The binder, an antibody Fv, covered a surface of the DUF7678 domain-containing protein made up of strands, their neighbouring loops and the edge of a helix. Aromatic side chains lay there among acidic and basic ones. All structures and effects on binding were computed, not measured.

Target: MKIKFTKFEKNDNWVNGLVNDGEFYFEAKLFEEGSIHGINEGRVSKLSISIGDSWTGFKTCITNYDRGWDIKPQTAIAQAVYNEVLDFLENAPKTRFDY

Starting design: VH: EVQLQESGPSLVKPSQTLSLTCSVTGDSVASDDWSWIRKFPGNKLEYMGYIDHEGDTFYHPSLKSRISITRDTSKNQHYLQLSSVTTEDTATYYCANYDSIYWGEGTLVTVSA VL: DIVLTQSPATLSVTPGDSVSLSCRASQSVSFRLHWYQQKSHESPRLLIKYQAKSLSGIPSRFSGSGSGTDFTLSINSVETEDFGMYFCQQEFGSWSTFGGGTKLEIK

Here is the predicted structure of the unmutated complex.
């Protein structure tokens, strides 16, 4: 899968990106260190994944985590996209600062 | 049932430090993240900051130089300190859990010479 | 910061009317907009999370909807207990912000 950020900014814990040039869109709240509220106690405390290149409503949302599961990935494709997006986020640069 | 109660002085002089306590019952302070929110005259709400379950703090950028949020897990309390207050800090102060499910009753703090 | 503009500032209605309260964001907040009710001398109460998800114990006459920058709280058949202030909050920008509120009052 080809995964890239479309938003990744120094002073904002919110990040956005695309999977396969817009087959899926993700939003995440990403920290430098893991926490008990993160997925697998990792760096990602909030994650949504939707079909398409942008948010268009809950009907196209295939994954939603908000310091706990709201919508678990239900299909093999949704699970694969989730696994790849999560791995991409956990390996993202840790050079961000709060000030 | 989780309950939160704010306590502290209702009147603070300019340039002093505002200090508030949030007492938590029905849950452990160590098991959640805890926020402070204030409501100014005229119904303007401001999210001031929070302390997470590991003790890390996150503050509103405009308050960063004068705010401190701390906790004491043995007393099951968390605290707000706001230094160098002015009359513009007059507000009703609320403590809440991070997800905003549980709120204290709020305490009005007036900053007046 | 993302500015949330609520309209109208005051909405005067008779019990039984259906109403809509508007919240507009200065830039997209995705779906991460929440609605609160605050009655006189009470703390804020979370009604709707993520524009459309009602909290447990919230009457079904409250519903949320919206897209990107335009969000609506609807109250179907207002009851006397519903009068008070309503606030929107976004949780998508670099820091969370609230709207200025709409006062729902009896006509």

Heavy- and light-chain residues carry the prefixes H: and L:, target residues have none, and numbering is sequential along each chain. Each step mutated the parent, the best design so far, and was compared with it.

## Step 1: H:Tyr98Arg and L:Ser94His

H:Tyr98, in CDR-H3, hydrogen-bonded to Lys29, while L:Ser94, in CDR-L3, grazed Asp12. Their replacement by arginine and histidine was expected to hurt greatly, and no reliable binding mode emerged. Arginine may have been repelled by Lys29, although the two mutations were not separated.

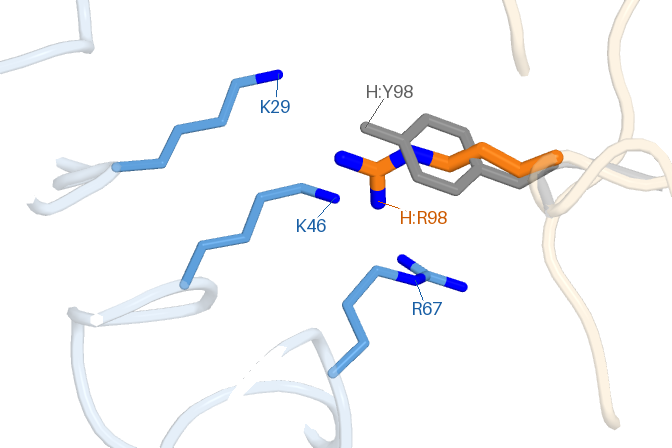
H:Tyr98Arg near Lys29, Lys46 and Arg67, overlaid on the parent's pose, with the old side chain gray, the new one orange and target residues blue. Each close-up shows one of several predicted models, with close polar atoms joined by dashes; a bond that most other predictions lack is treated as absent in the text.

## Step 2: L:Lys53Leu

L:Lys53 of CDR-L2 formed a salt bridge with Asp70. Leucine here was predicted to destabilize the complex severely, leaving the binder's placement uncertain. The charge pair was probably an important anchor, which a hydrocarbon side chain could not supply.

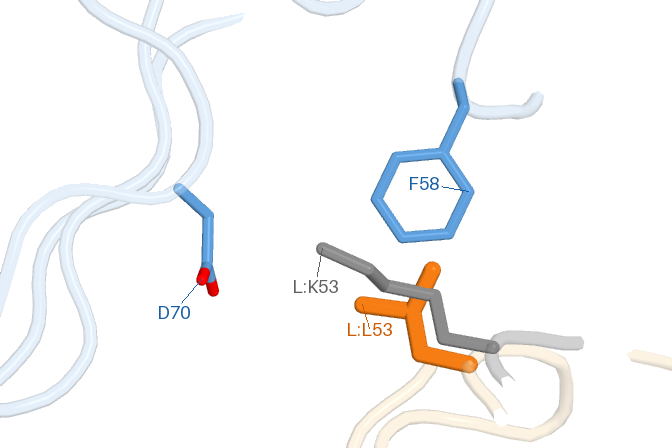
L:Lys53Leu beside the target's Phe58 and Asp70.

## Step 3: H:Glu54Phe and L:Gly93Asn

H:Glu54, in CDR-H2, had no lasting contact, and L:Gly93 only brushed Asp12 and Trp14. Mutating them to phenylalanine and asparagine was expected to enhance affinity, and this design became the parent. H:Phe54 packed against the target's Phe31 and Glu33, H:Asp52 and H:His53 also reached Phe31, and L:Asn93 remained peripheral. Added packing or the removal of an acid near Glu33 may have helped, but neither mutation could be credited alone.

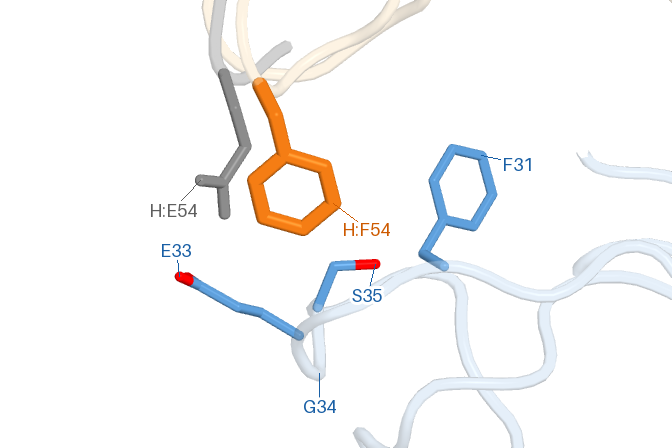
H:Glu54Phe near the target's Phe31, Glu33 and Ser35, with the old binder overlaid on the new pose.

## Step 4: L:Arg32Tyr

L:Arg32, in CDR-L1, lay against Trp14, hydrogen-bonded to Asn16 and paired with Glu27. A large loss of affinity was expected with tyrosine, for which no dependable pose was found. Arginine's flat, charged end can both stack on a ring and bind a carboxylate, a combination the site probably required.

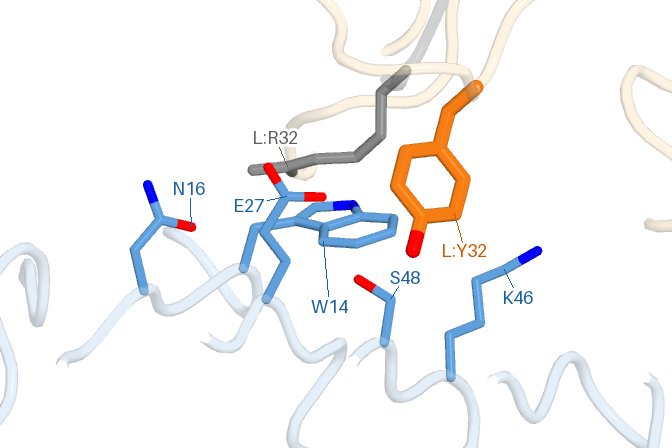
L:Arg32Tyr among Trp14, Asn16 and Glu27.

## Step 5: L:Ser30Lys, L:Arg32Trp and L:Tyr50Trp

L:Ser30 hydrogen-bonded to Glu27, L:Arg32 engaged Trp14, Asn16 and Glu27, and L:Tyr50 packed and hydrogen-bonded with Asp66. Introducing lysine and two tryptophans was predicted to destabilize the complex greatly, and the binder had no well-defined position. Given step 4, losing the arginine may have been enough.

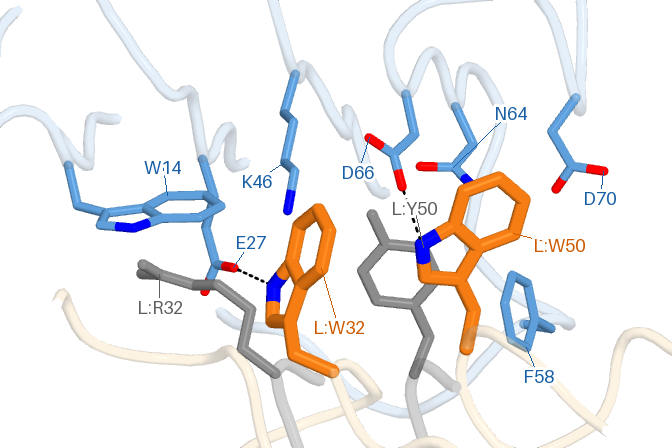
L:Tyr50Trp and L:Arg32Trp near Trp14, Glu27 and Asp66.

## Step 6: H:Phe54Ala

The ring of H:Phe54 rested on the target's Phe31 and Glu33. Trimming it to alanine was expected to help greatly, and the mutation was carried forward. Alanine still touched Glu33, while H:His53 exchanged its Ser35 hydrogen bond and His37 packing for a bond to the Glu33 backbone. H:Tyr50 gained a hydrogen bond to Lys29, though H:Asp56 came close to the like-charged Glu32. A small side chain probably let CDR-H2 settle better against this loop, which suggested that the ring's packing had not itself been the advantage in step 3.

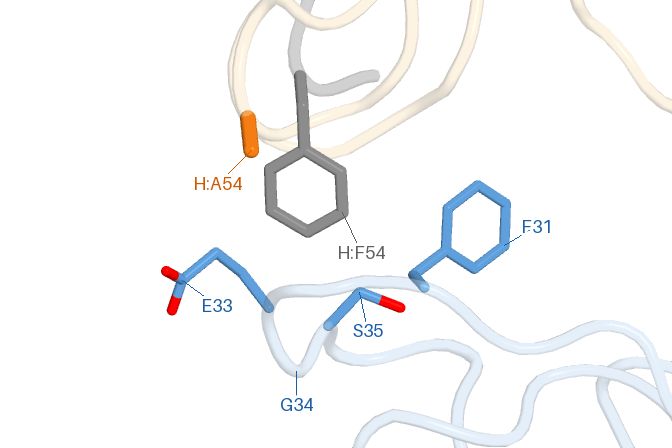
H:Phe54Ala beside the target's Phe31, Glu33 and Gly34.

## Step 7: H:Asp56Ser and L:Ala52Glu

H:Asp56 sat near Glu32, whereas L:Ala52, in CDR-L2, made no persistent contact. Serine and glutamate in their places were expected to leave affinity essentially unchanged, so the parent was retained. H:Ser56 only skimmed Glu32, and L:Glu52 packed on the target's helical Phe58. The apparent repulsion may have cost little, or the two effects may have cancelled.

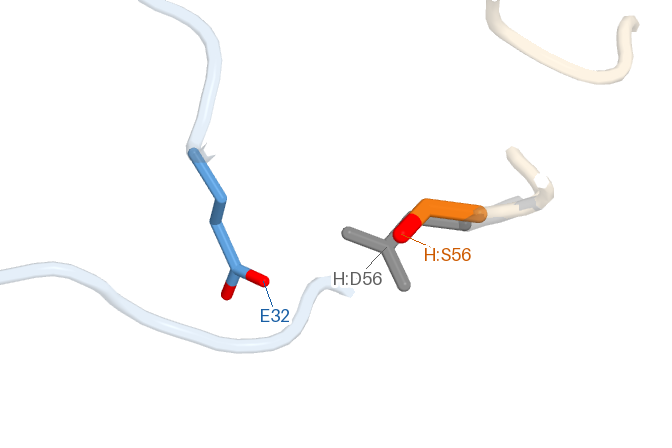
H:Asp56Ser next to Glu32.

## Step 8: H:Asp33Glu, H:Asp56Ser and L:Phe92Tyr

H:Asp33 of CDR-H1 paired with Arg67, H:Asp56 neighboured Glu32, and L:Phe92 lightly touched Lys7, Trp14, Asn16, Tyr25 and Glu27. Together, the three mutations were expected neither to help nor to hurt, and were not kept. H:Glu33 preserved the salt bridge and reached the target's Phe31, H:Ser56 grazed Glu32, and L:Tyr92 packed on Lys7 and hydrogen-bonded to Asn16. Losses elsewhere, including the bond from H:Tyr50 to Lys29, may have offset these gains.

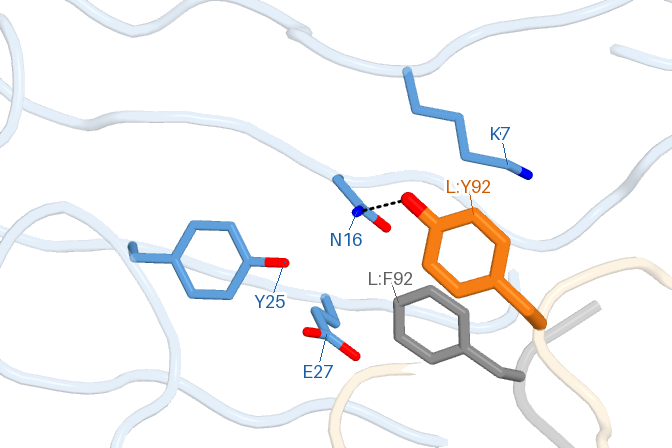
L:Phe92Tyr near Lys7, Asn16 and Tyr25.

## Step 9: H:Phe58Pro and L:Arg32Lys

H:Phe58, in CDR-H2, packed against Asn13, and L:Arg32 contacted Trp14, Glu27 and Ser48. Proline and lysine were expected to reduce affinity sharply. H:Pro58 lay against Phe97 and Tyr99, while L:Lys32 kept the Trp14 packing and Glu27 salt bridge but lacked the Ser48 hydrogen bond. Positive charge alone may not have replaced arginine, though proline could equally have distorted the heavy-chain backbone.

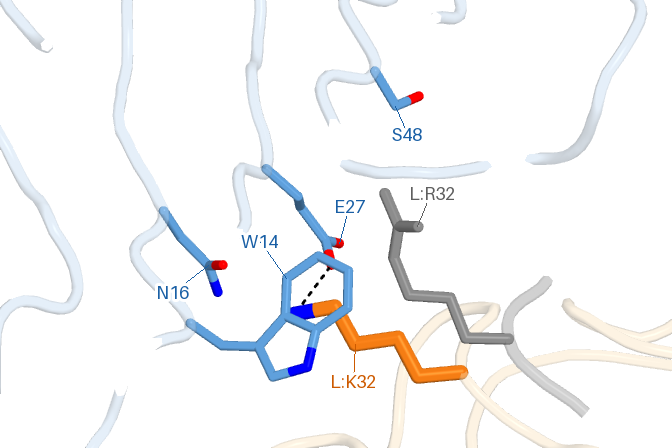
L:Arg32Lys among Trp14, Glu27 and Ser48.

## Step 10: L:Phe92Tyr

L:Phe92, with its light contacts around Lys7 and Asn16, was now mutated alone. The added hydroxyl was expected to hurt. Tyrosine again packed on Lys7 and bonded to Asn16, but L:Arg32 lost Ser48, L:Glu91 lost its packing on Lys46, and L:Phe31 left the target's Phe58. In this parent, the rearrangement apparently cost more than the new contacts returned.

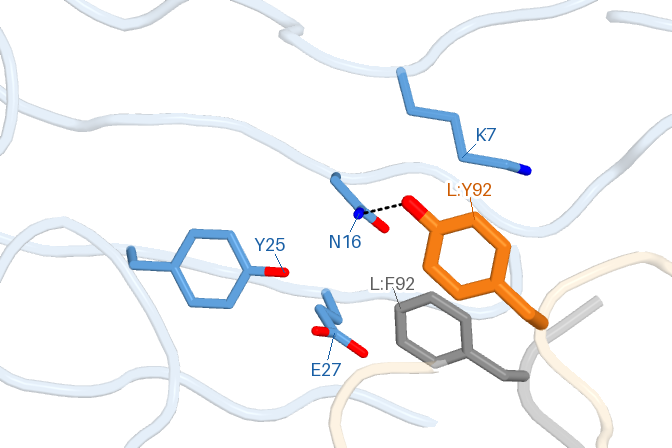
L:Phe92Tyr with Lys7, Asn16 and Glu27.

## Step 11: H:Tyr50Leu, H:Ala54Leu and L:Arg32Ala

H:Tyr50 hydrogen-bonded to Asn13 and Lys29, H:Ala54 touched Glu33, and L:Arg32 contacted Trp14, Glu27 and Ser48. With two leucines and an alanine, the complex was predicted to be strongly destabilized, and no trustworthy pose remained. The mutations removed polar groups from both chains and restored bulk at H:54, any of which could have contributed.

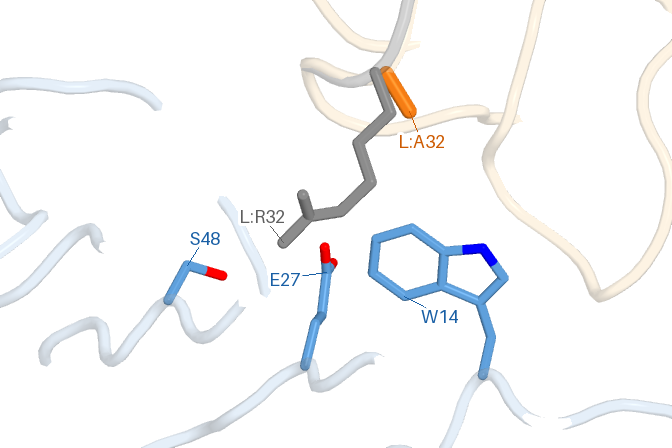
L:Arg32Ala near Trp14, Glu27 and Ser48, overlaid on the parent's pose.

## Step 12: H:Asp99Arg and L:Trp95Tyr

H:Asp99, in CDR-H3, formed salt bridges with Lys46 and Arg67 despite lying near Asp66. L:Trp95 just reached Asn11 and Asp12. Arginine and tyrosine were expected to hurt badly, and the binder could not be placed with confidence. Charge reversal between two basic residues was the likelier cause, although a structural role for the tryptophan was not excluded.

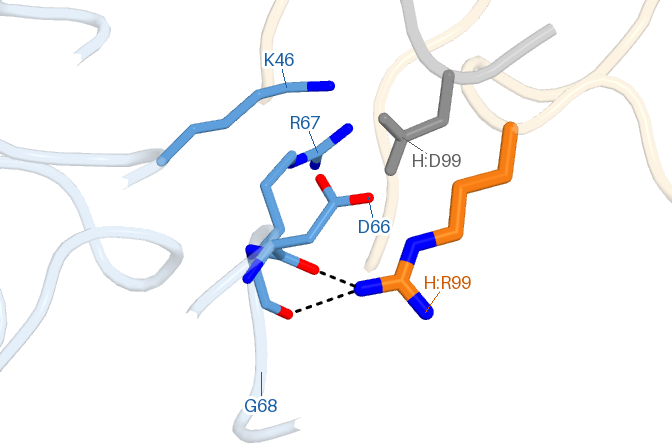
H:Asp99Arg near Lys46, Asp66 and Arg67.

## Step 13: H:Ser31Tyr

H:Ser31, in CDR-H1, hydrogen-bonded to His37 through its backbone. Tyrosine was expected to reduce affinity. It kept that bond and added packing on Ile36, but the light chain's contacts shifted, with L:Ser30 leaving Trp55 and L:Arg32 trading Ser48 for Asn16. The larger side chain may have nudged the whole Fv.

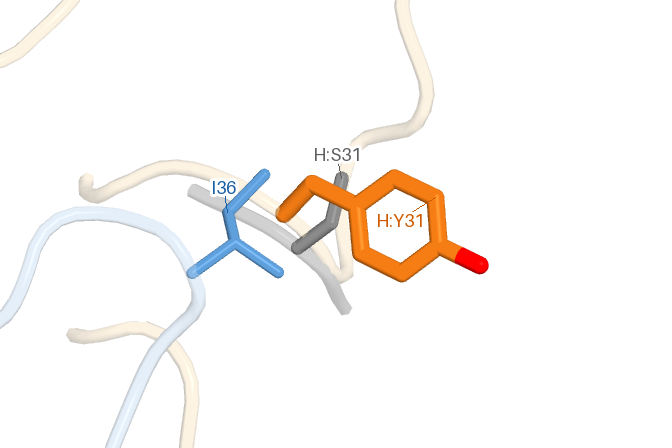
H:Ser31Tyr beside Ile36.

## Step 14: L:Ser30His

L:Ser30 hydrogen-bonded to Glu27 and touched Trp55. Histidine was predicted to destabilize the complex. It kept both contacts and added Tyr25, yet the L:Lys53 salt bridge to Asp70 disappeared, as did the H:Tyr50 bond and H:Tyr98 packing with Lys29. Extra reach at the edge seemed to come at the expense of more valuable contacts.

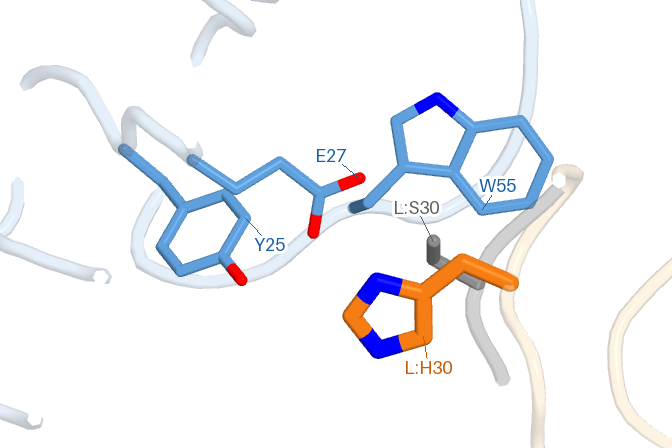
L:Ser30His among Tyr25, Glu27 and Trp55.

## Step 15: L:Glu91Arg and L:Asn93Val

In CDR-L3, L:Glu91 paired with Lys46 and engaged Trp14 through packing and a backbone hydrogen bond, while L:Asn93 brushed Asp12 and Trp14. A steep fall in affinity was expected with arginine and valine. L:Arg91 retained only the backbone bond, L:Val93 grazed Asp12, and both H:Tyr50 and H:Tyr98 lost their hydrogen bonds to Lys29. A positive charge probably suited this lysine-lined region poorly, although valine's share was unknown.

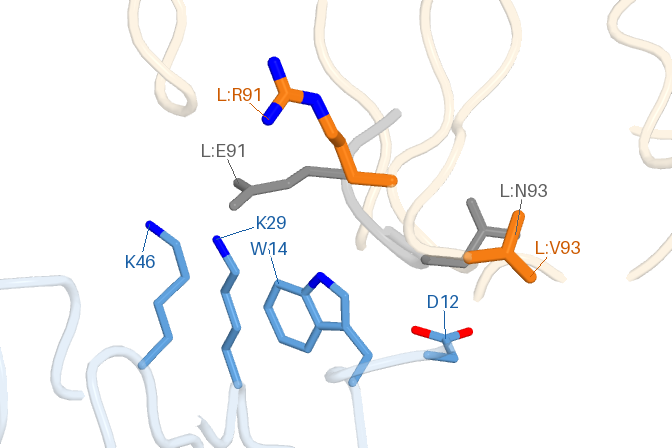
L:Glu91Arg and L:Asn93Val near Asp12, Trp14, Lys29 and Lys46.

## Step 16: H:Ser31Tyr, L:Ala52Glu and L:Phe92Tyr

Three earlier mutations were combined, replacing H:Ser31 at His37, L:Ala52 with no stable partner, and the loosely contacting L:Phe92. The combination was predicted to stabilize the complex and became the parent. H:Tyr31 packed on Ile36, L:Glu52 on the target's Phe58, and L:Tyr92 on Lys7, with a hydrogen bond to Asn16. L:Phe31 left Phe58 but gained Trp14, Glu27 and Lys46.

Each tyrosine alone had been expected to hurt, and each had drawn L:Phe31 away from the target's Phe58. L:Glu52 may have compensated by covering that ring, but the contacts did not establish why the three worked together.

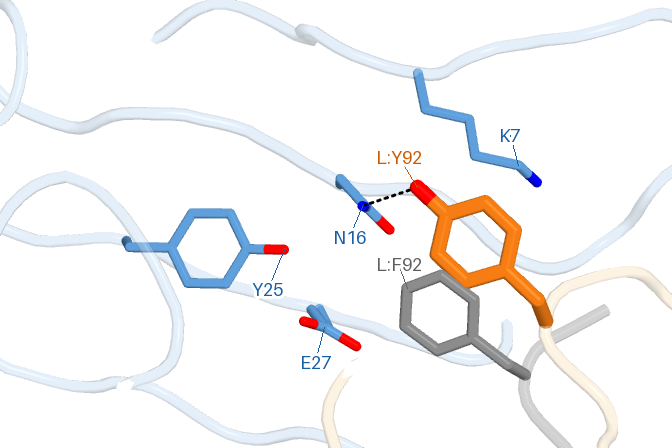
L:Phe92Tyr beside Lys7, Asn16, Tyr25 and Glu27.

## Step 17: H:Phe58His, L:Arg32Thr and L:Ser94Ile

H:Phe58 packed on Asn11, Asn13 and Phe97. L:Arg32 engaged Trp14, Asn16 and Glu27 close to the like-charged Lys7, and L:Ser94 now hydrogen-bonded to Asp12 and Asn13. Histidine, threonine and isoleucine were expected to reduce affinity greatly. They merely packed on Phe97, Trp14 and Asp12, respectively. Losing both the Glu27 salt bridge and the serine's hydrogen bonds was a plausible explanation.

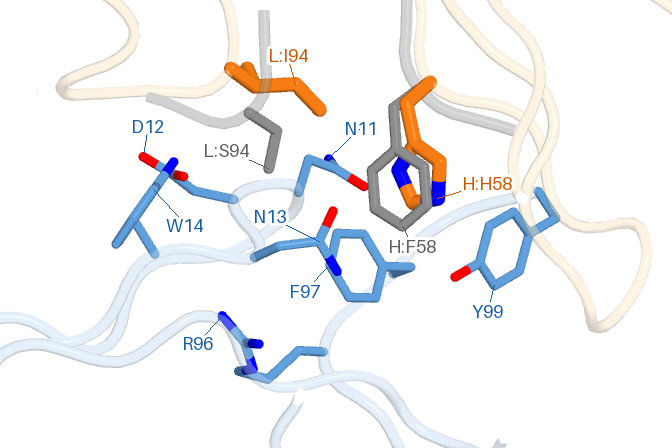
L:Ser94Ile and H:Phe58His near Asp12, Asn13 and Phe97.

## Step 18: H:Ala54Gly, H:Phe58Ser and H:Tyr59Val

Within CDR-H2, H:Ala54 touched Glu33, H:Phe58 covered Asn11, Asn13 and Phe97, and H:Tyr59 had no regular partner. Glycine, serine and valine were predicted to make little difference to stability, so the parent stood. H:Gly54 skimmed Glu33, H:Ser58 bonded to the Asn11 backbone, and H:Val59 remained out of contact. H:His53 and H:Asp56 gained packing on Glu33 and Phe97, perhaps making up for the smaller side chains.

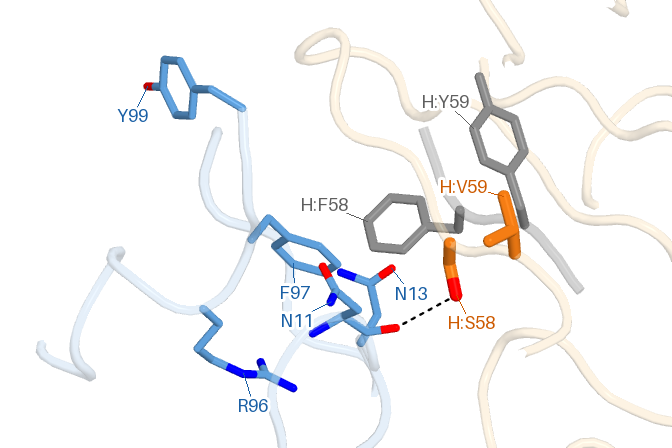
H:Phe58Ser and H:Tyr59Val near Asn11, Asn13 and Phe97.

## The resulting design

The best design came from step 16 and carried H:Ser31Tyr, H:Glu54Ala, L:Ala52Glu, L:Phe92Tyr and L:Gly93Asn. Its interface was modelled with confidence, and it was expected to have much higher affinity than the starting design.

Final design: VH: EVQLQESGPSLVKPSQTLSLTCSVTGDSVAYDDWSWIRKFPGNKLEYMGYIDHAGDTFYHPSLKSRISITRDTSKNQHYLQLSSVTTEDTATYYCANYDSIYWGEGTLVTVSA VL: DIVLTQSPATLSVTPGDSVSLSCRASQSVSFRLHWYQQKSHESPRLLIKYQEKSLSGIPSRFSGSGSGTDFTLSINSVETEDFGMYFCQQEYNSWSTFGGGTKLEIK

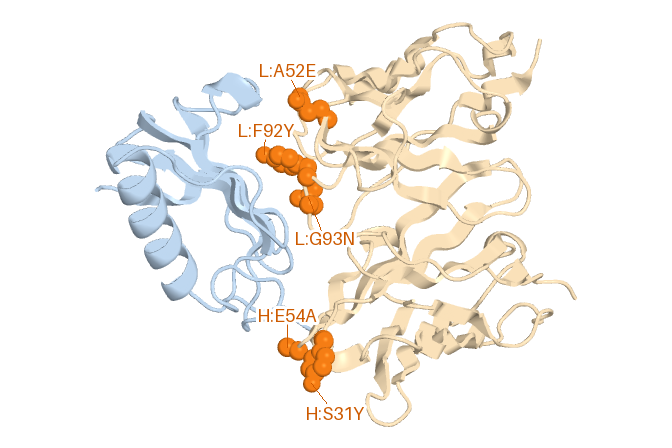
The final complex, with the target pale blue, the binder pale orange and side chains that differ from the start shown as orange spheres.

The predictions favored, above all, arginine at L:32 against Trp14 and Glu27, and lysine at L:53 opposite Asp70. With less certainty, because the mutations came in groups, they favored acids at H:99 and L:91 and tyrosine at H:98 facing the basic patch of Lys29, Lys46 and Arg67, and serine at L:94 for hydrogen bonding to Asp12 and Asn13.

The loop around Glu33 was best met by a small residue at H:54, and serine was preferred to histidine at L:30, whereas H:56 and H:58 appeared tolerant of serine. Tyrosines at H:31 and L:92 were favored only in combination with each other and L:Glu52. The predictions argued against placing positive charge toward the basic patch, replacing polar anchors with hydrophobic side chains, and adding bulk that gained a local contact while displacing others.